Researcher: Which surface of the target, acyl-coenzyme A thioesterase THEM4, does this 86-residue minibinder cover?
Target sequence: MRKIINPYKKYKGYNCFGCAPENKHGLQMTFYEDGDEIVSVWKPKDFFQGYLNVLHGGIQASLIDEIGSWVVLIKGRTAGVTSKLEVRYKKAVYVNKGTIKLRAKIHQIRRNLYTIYVRLFDAEETLCAEGYVTYFTFSKEKASQDFYFPDYEEFFED
Starting binder: DDDDDDDDDELSEIVDAMLNEAYRRYQRAEANGNEDDMRQIFYLAFRYLQAAENGDNPGFDDDDVAFIQFLLQEIVQFLIRRRRQQ

Folding the sequences together gives this model.
Amino acid sequence: MRKIINPYKKYKGYNCFGCAPENKHGLQMTFYEDGDEIVSVWKPKDFFQGYLNVLHGGIQASLIDEIGSWVVLIKGRTAGVTSKLEVRYKKAVYVNKGTIKLRAKIHQIRRNLYTIYVRLFDAEETLCAEGYVTYFTFSKEKASQDFYFPDYEEFFED
Amino acid sequence: DDDDDDDDDELSEIVDAMLNEAYRRYQRAEANGNEDDMRQIFYLAFRYLQAAENGDNPGFDDDDVAFIQFLLQEIVQFLIRRRRQQ
């Protein structure tokens, strides 16, 4: 797997809930490229629970949306905004039973619409949730001007 | 073309072709900075949106409608930005 760098951290005021490394109230997600998939390994924090020790469904949806947007960044090489987020919850996920893993890949591209398929696995590698997220994508010019899309090389180290 | 299942598939393909062509024209107009083409694409997309929202919907699904709305917004922003640069 190749590590993906977050180049947006260089911008003053950058504080993304999903992936800003300095946002202590956020998810602080990190990402890897693995073939046609984007992968995130994520350790839940206690304060993300809903029912006692159960990871809140809304946090799971936020994880799914965030990794989905990173598929657009890395595979689509542009910026996008969420149009639709659909999540199916299959099994409870717990904040105190180890790391979880998300895997995401392009499901379909229709014009500027990217639909991303995302799977969420618990520490025992059980499929606990899955979703389809649809993004409106923009021209490279608009992504650069309005969404600060960096040079693609900035997503990777040496 | 005699089969009802074939009619539904053919209509879906026609709708997809219509939207793909509108998108290709938009991309060309954006690359060339062509305001007149953008206005023509705007009128086309506006008629598609009206058809989707009244009794004349030719088979646009929710994603098609969302695309049409995206296209209208992008064209308006394109035209506004060019006017501000003049």

Modeller: A patch of strands and loops carrying the target's basic K84, R110 and R111, polar N112 and aromatic F136 and F138, bordered by a helix with K142 and D146. The binder meets it mainly through helices 1 and 3. Every structure and effect here comes from a prediction model, with no binding measured.

Researcher: Each design mutates the working design, meaning the best binder so far, and is compared with it. Does F60Y+F67W strengthen binding?

Modeller: Yes, predicted binding is far stronger, and this becomes the working design. In helix 3, F67 rests against the target's R111 and N112. W67 keeps R111, reaches F136 and hydrogen-bonds to N112, although the binder's E30 loses its hydrogen bond to target S139 and other packing is lost. Tryptophan's broader ring and NH donor plausibly suit this mixed site. Loop position 60 has no lasting target contact either way, but its contribution can't be separated.

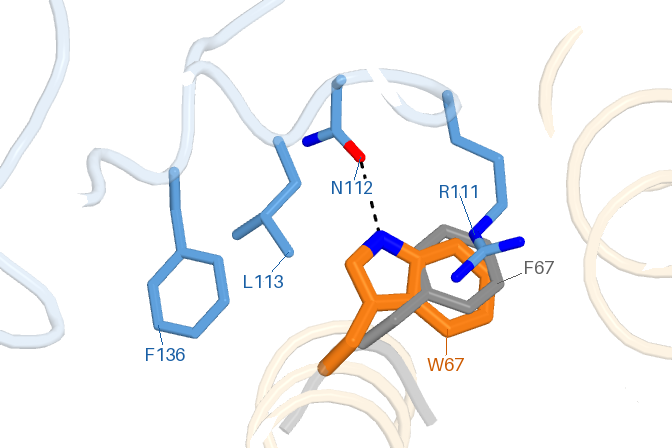
F67W beside the target's R111, N112, L113 and F136, with the old side chain gray, the new one orange and target residues blue. Here and below, any dashes link polar atoms that lie close in one sampled model; the description keeps to bonds found in a majority of the models.

Researcher: Does N20D disrupt association with the target?

Modeller: No, modelled association is essentially unaffected, so N20 stays. Its hydrogen bond from helix 1 to the target's R111 becomes a salt bridge. The binder's D16 and D64 already pair with that arginine, so another acid may add little.

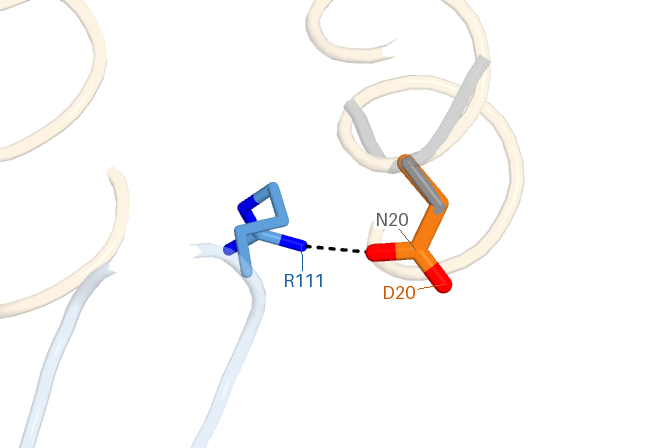
N20D next to the target's R111.

Researcher: Can E74Q be regarded as beneficial?

Modeller: No, it is predicted to be inconsequential and isn't kept. In helix 3, a salt bridge to the target's K142 becomes a hydrogen bond. Apparently a neutral partner serves that lysine about as well.

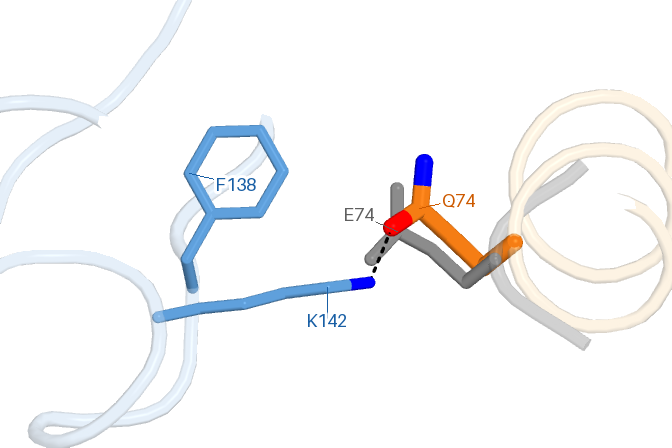
E74Q with the target's F138 and K142.

Researcher: Tell me whether Y23E+R81T leaves binding better or worse.

Modeller: Far worse in the prediction, so both are dropped. Y23 in helix 1 lies against the target's R111 and N112. Glutamate still touches R111 and hydrogen-bonds to the N112 backbone, but offers no broad ring. In helix 3, the short T81 gives up arginine's salt bridge to target D146. Either loss could be responsible.

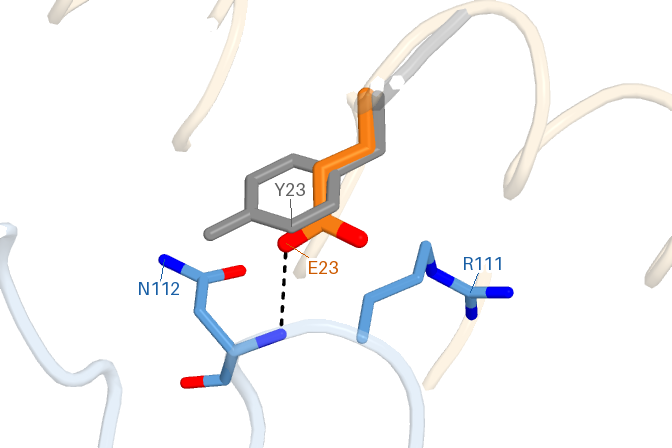
Y23E alongside the target's R111 and N112.

Researcher: For F70T+E74K, in which direction does binding move, if any?

Modeller: Steeply downward in the model, and the working design stands. F70 in helix 3 covers the target's F136 and F138, while threonine reaches only F136. K74 touches F138 but loses the salt bridge to K142. The binder's W67 gains target L113, and N20 loses its bond to R111. Since glutamine is tolerated at 74, I suspect the positive charge or the small, polar threonine more than the missing bridge.

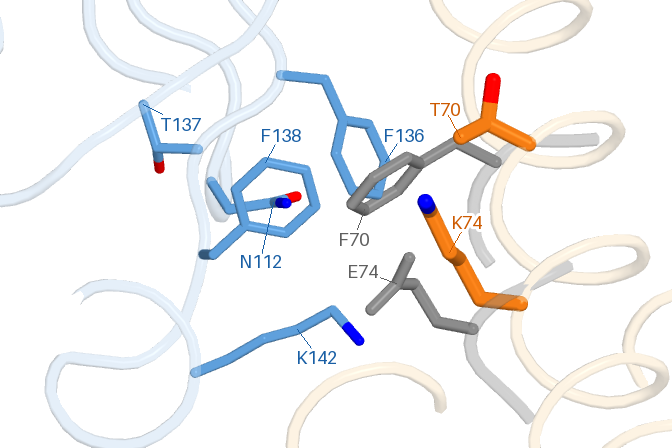
F70T+E74K near the target's N112, F136, F138 and K142.

Researcher: Suppose someone swaps in Q77W. Is that an upgrade?

Modeller: No, the prediction is more of a wash, and Q77 remains. This helix 3 glutamine only grazes the target's K142. Tryptophan lies against that lysine, and the binder's W67 picks up target L113, yet the added contact brings no evident benefit.

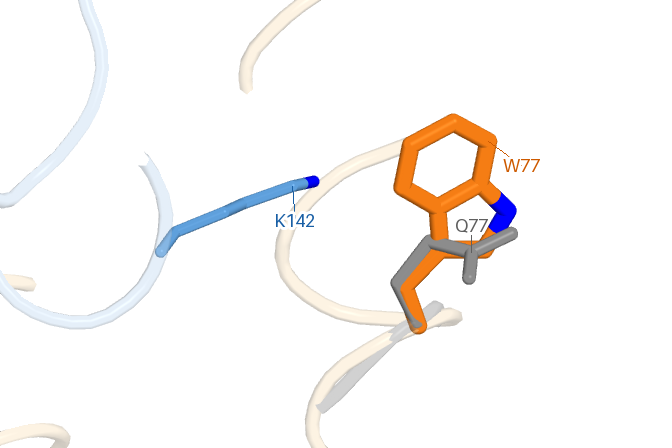
Q77W beside the target's K142.

Researcher: Does L19E+E74R strengthen binding?

Modeller: No, computed binding gets much weaker, and neither carries forward. L19 in helix 1 leans on the target's R111. Glutamate keeps that contact and adds salt bridges to R110 and R111, while the binder's N20 also settles against R111. However, R74 puts a positive charge beside target K142, where E74 forms a salt bridge. Repulsion is a likely cause, though burying an acid in place of leucine could also cost.

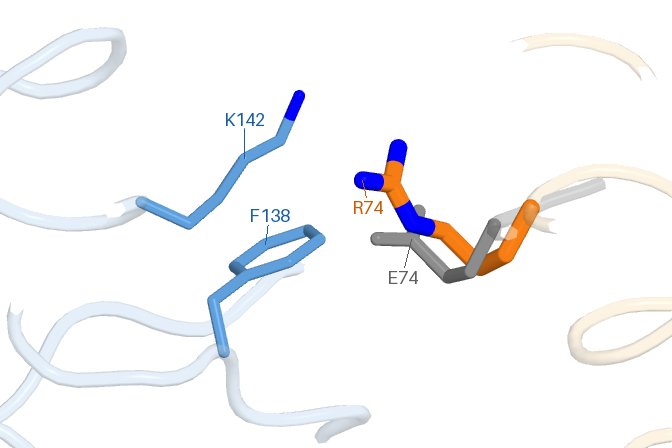
E74R with the target's F138 and K142.

Researcher: Does E10A+I68L disrupt association?

Modeller: No, association is predicted to improve, making this the working design. Neither position 10 in helix 1 nor 68 in helix 3 touches the target consistently, before or after, so their contacts don't explain it. Alanine and leucine both favor helices and might steady the fold, but that is conjecture.

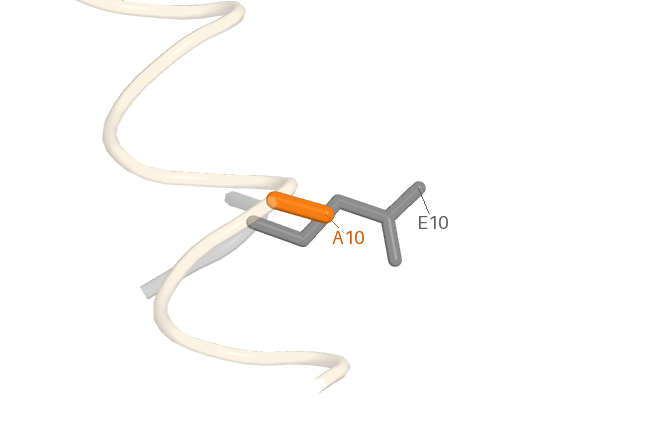
E10A, with no target residue near enough to draw.

Researcher: Is L19I+E74K beneficial for engaging the target?

Modeller: No, it is predicted to be strongly detrimental and is discarded. L19 normally touches the target's R111 and E74 pairs with K142, but this variant can't be placed reliably, so its contacts are unknown. A positive residue at 74 again accompanies a large drop, although isoleucine's branching near the backbone could also disturb helix 1.

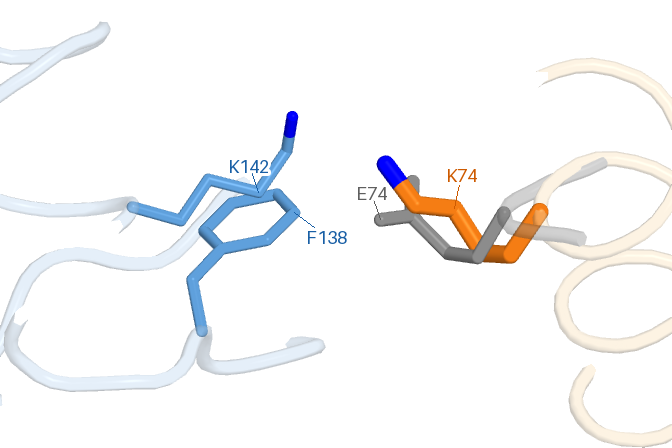
E74K and the target's F138 and K142.

Researcher: Does L19Y+A66G leave binding better or worse?

Modeller: Much worse, as modelled, so the working design is unchanged. Tyrosine meets the target's R111 as leucine does. A66 in helix 3 brushes target S83 and F136, and glycine brushes only F136. The binder's Q77 also loses the hydrogen bond it makes to K142 in the current working design. Glycine may loosen the helix, or tyrosine may be too bulky.

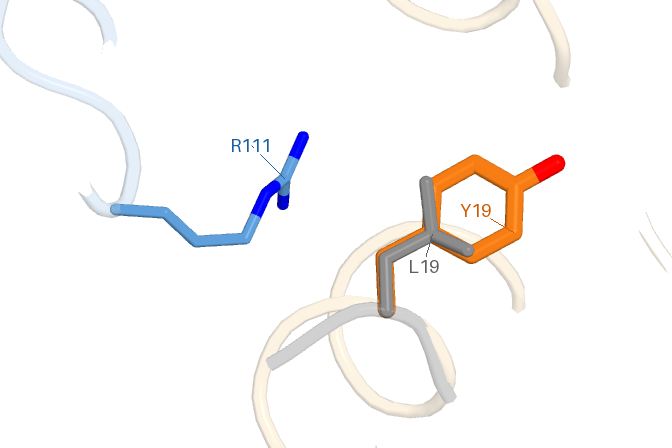
L19Y next to the target's R111.

Researcher: Which way, if any, does E74W move binding?

Modeller: Neither way, by the prediction, so E74 stays. Tryptophan trades the salt bridge for packing against the target's F136, F138 and K142. The binder's F70 shifts from target F138 to S83, and Q77 loses its hydrogen bond. Gains and losses may cancel. With both glutamine and tryptophan tolerated, position 74 seems not to need a negative charge.

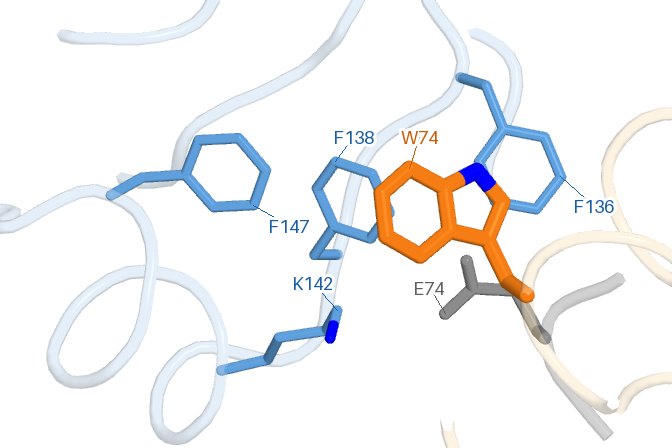
E74W among the target's F136, F138, K142 and F147.

Researcher: Would swapping in R81K be an upgrade?

Modeller: No, expected binding is about level, and R81 is retained. Lysine loses the salt bridge to the target's D146 and only skims Q145. That bridge looks dispensable, which points toward Y23 in the earlier Y23E+R81T drop, though threonine at 81 isn't tested alone.

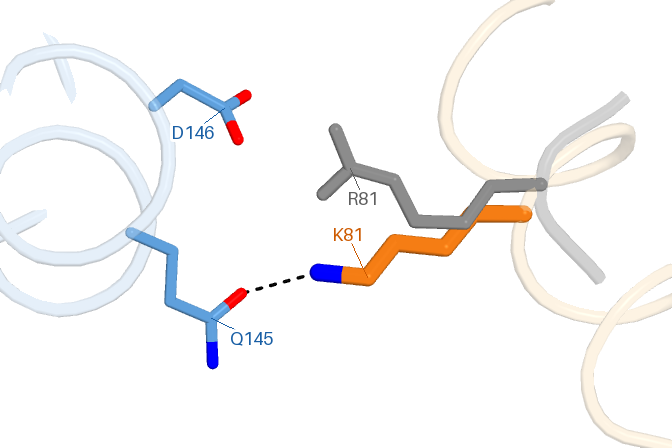
R81K near the target's Q145 and D146.

Researcher: Does W67F+Q77E strengthen binding?

Modeller: No, predicted binding weakens, and both are left out. F67 touches the target's R111, N112 and L113, but lacks tryptophan's hydrogen bond to N112 and its contact with F136. E77 turns a hydrogen bond to target K142 into a salt bridge, and the binder's D63 gains one to R110. The drop despite those bridges fits a preference for W67, without ruling out a cost from E77.

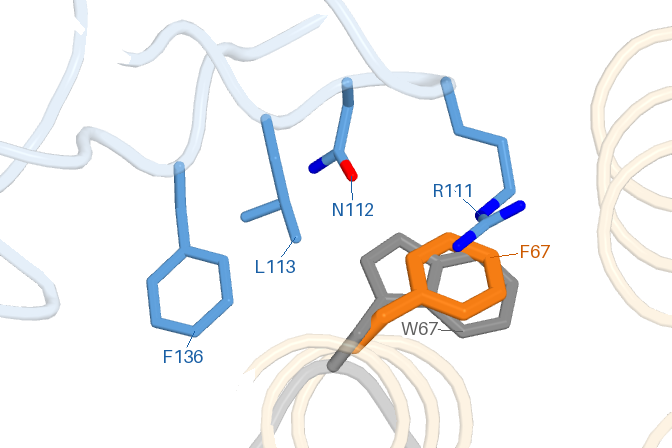
W67F with the target's R111, N112, L113 and F136.

Researcher: Does F70L disrupt association?

Modeller: No, it promotes association in the model and joins the working design. Leucine keeps the target's F136 and lets go of F138. Meanwhile the binder's E74 gains contact with F136, and E30 regains its hydrogen bond to target S139. A smaller, still hydrophobic side chain may let its neighbors seat better.

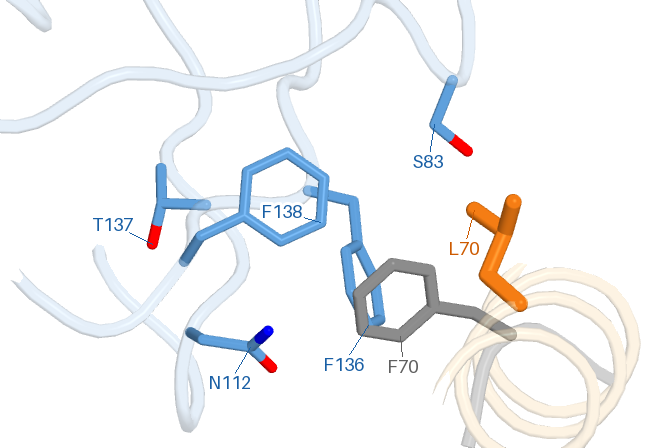
F70L near the target's S83, N112, F136 and F138.

Researcher: Can N20D+D37Q be considered beneficial?

Modeller: No, the computed effect is negligible, and neither is adopted. D20 again replaces a hydrogen bond to the target's R111 with a salt bridge, echoing its neutral result alone. Position 37 in helix 2 makes no persistent target contact with either side chain.

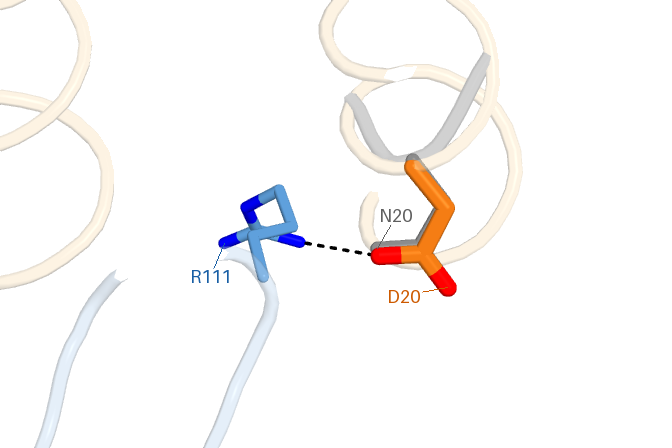
N20D beside the target's R111.

Researcher: Tell me whether E13A+L70F leaves binding better or worse.

Modeller: Worse, as predicted, so the working design holds. Position 13 in helix 1 has no stable target contact before or after. F70 adds the target's F138 to its F136 contact, but the binder's E74 loses F136. That agrees with leucine's advantage when tested alone, although E13A may contribute.

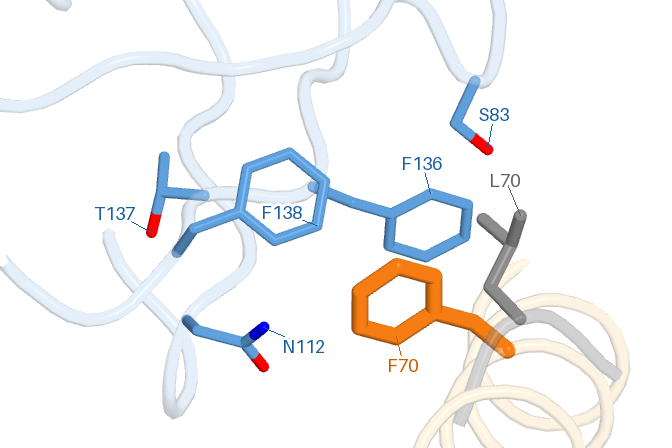
L70F with the target's S83, N112, F136 and F138.

Researcher: Which design is best overall?

Modeller: The one carrying E10A+F60Y+F67W+I68L+F70L. Its interface is confidently modelled, and its predicted binding is far better than the start's.
Final binder: DDDDDDDDDALSEIVDAMLNEAYRRYQRAEANGNEDDMRQIFYLAFRYLQAAENGDNPGYDDDDVAWLQLLLQEIVQFLIRRRRQQ

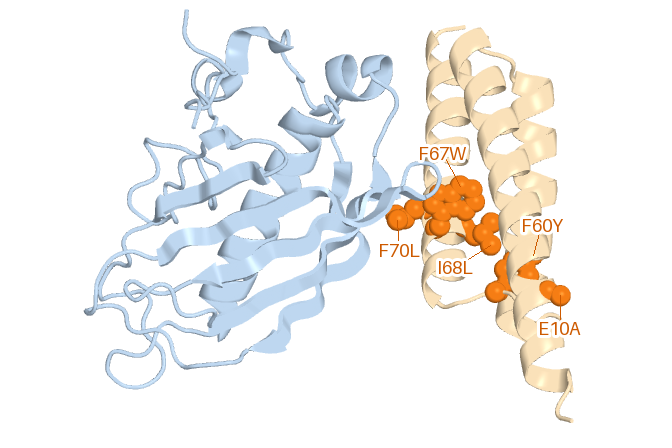
The whole final complex, with the target pale blue, the binder pale orange and side chains that differ from the start as orange spheres.

Researcher: What does this target want from a binder?

Modeller: The predictions favor tryptophan at binder position 67, lying against the target's R111, L113 and F136 and hydrogen-bonding to N112, with leucine rather than phenylalanine at 70 against F136. Of the retained mutations, only F70L is shown to help alone. The binder's acidic D16 and D64 pair with target R110 and R111, and D63 with K84, though none is varied. They also favor keeping the binder's L19 and Y23 against R111 and A66 in helix 3, since every pair replacing one of them fares far worse.

Binder positions 20, 74, 77 and 81 each tolerate some substitution, and extra salt bridges bring no evident gain. Position 74 accepts glutamate, glutamine or tryptophan, but the predictions argue against lysine or arginine there, beside the target's K142, with the caution that each comes with a second mutation.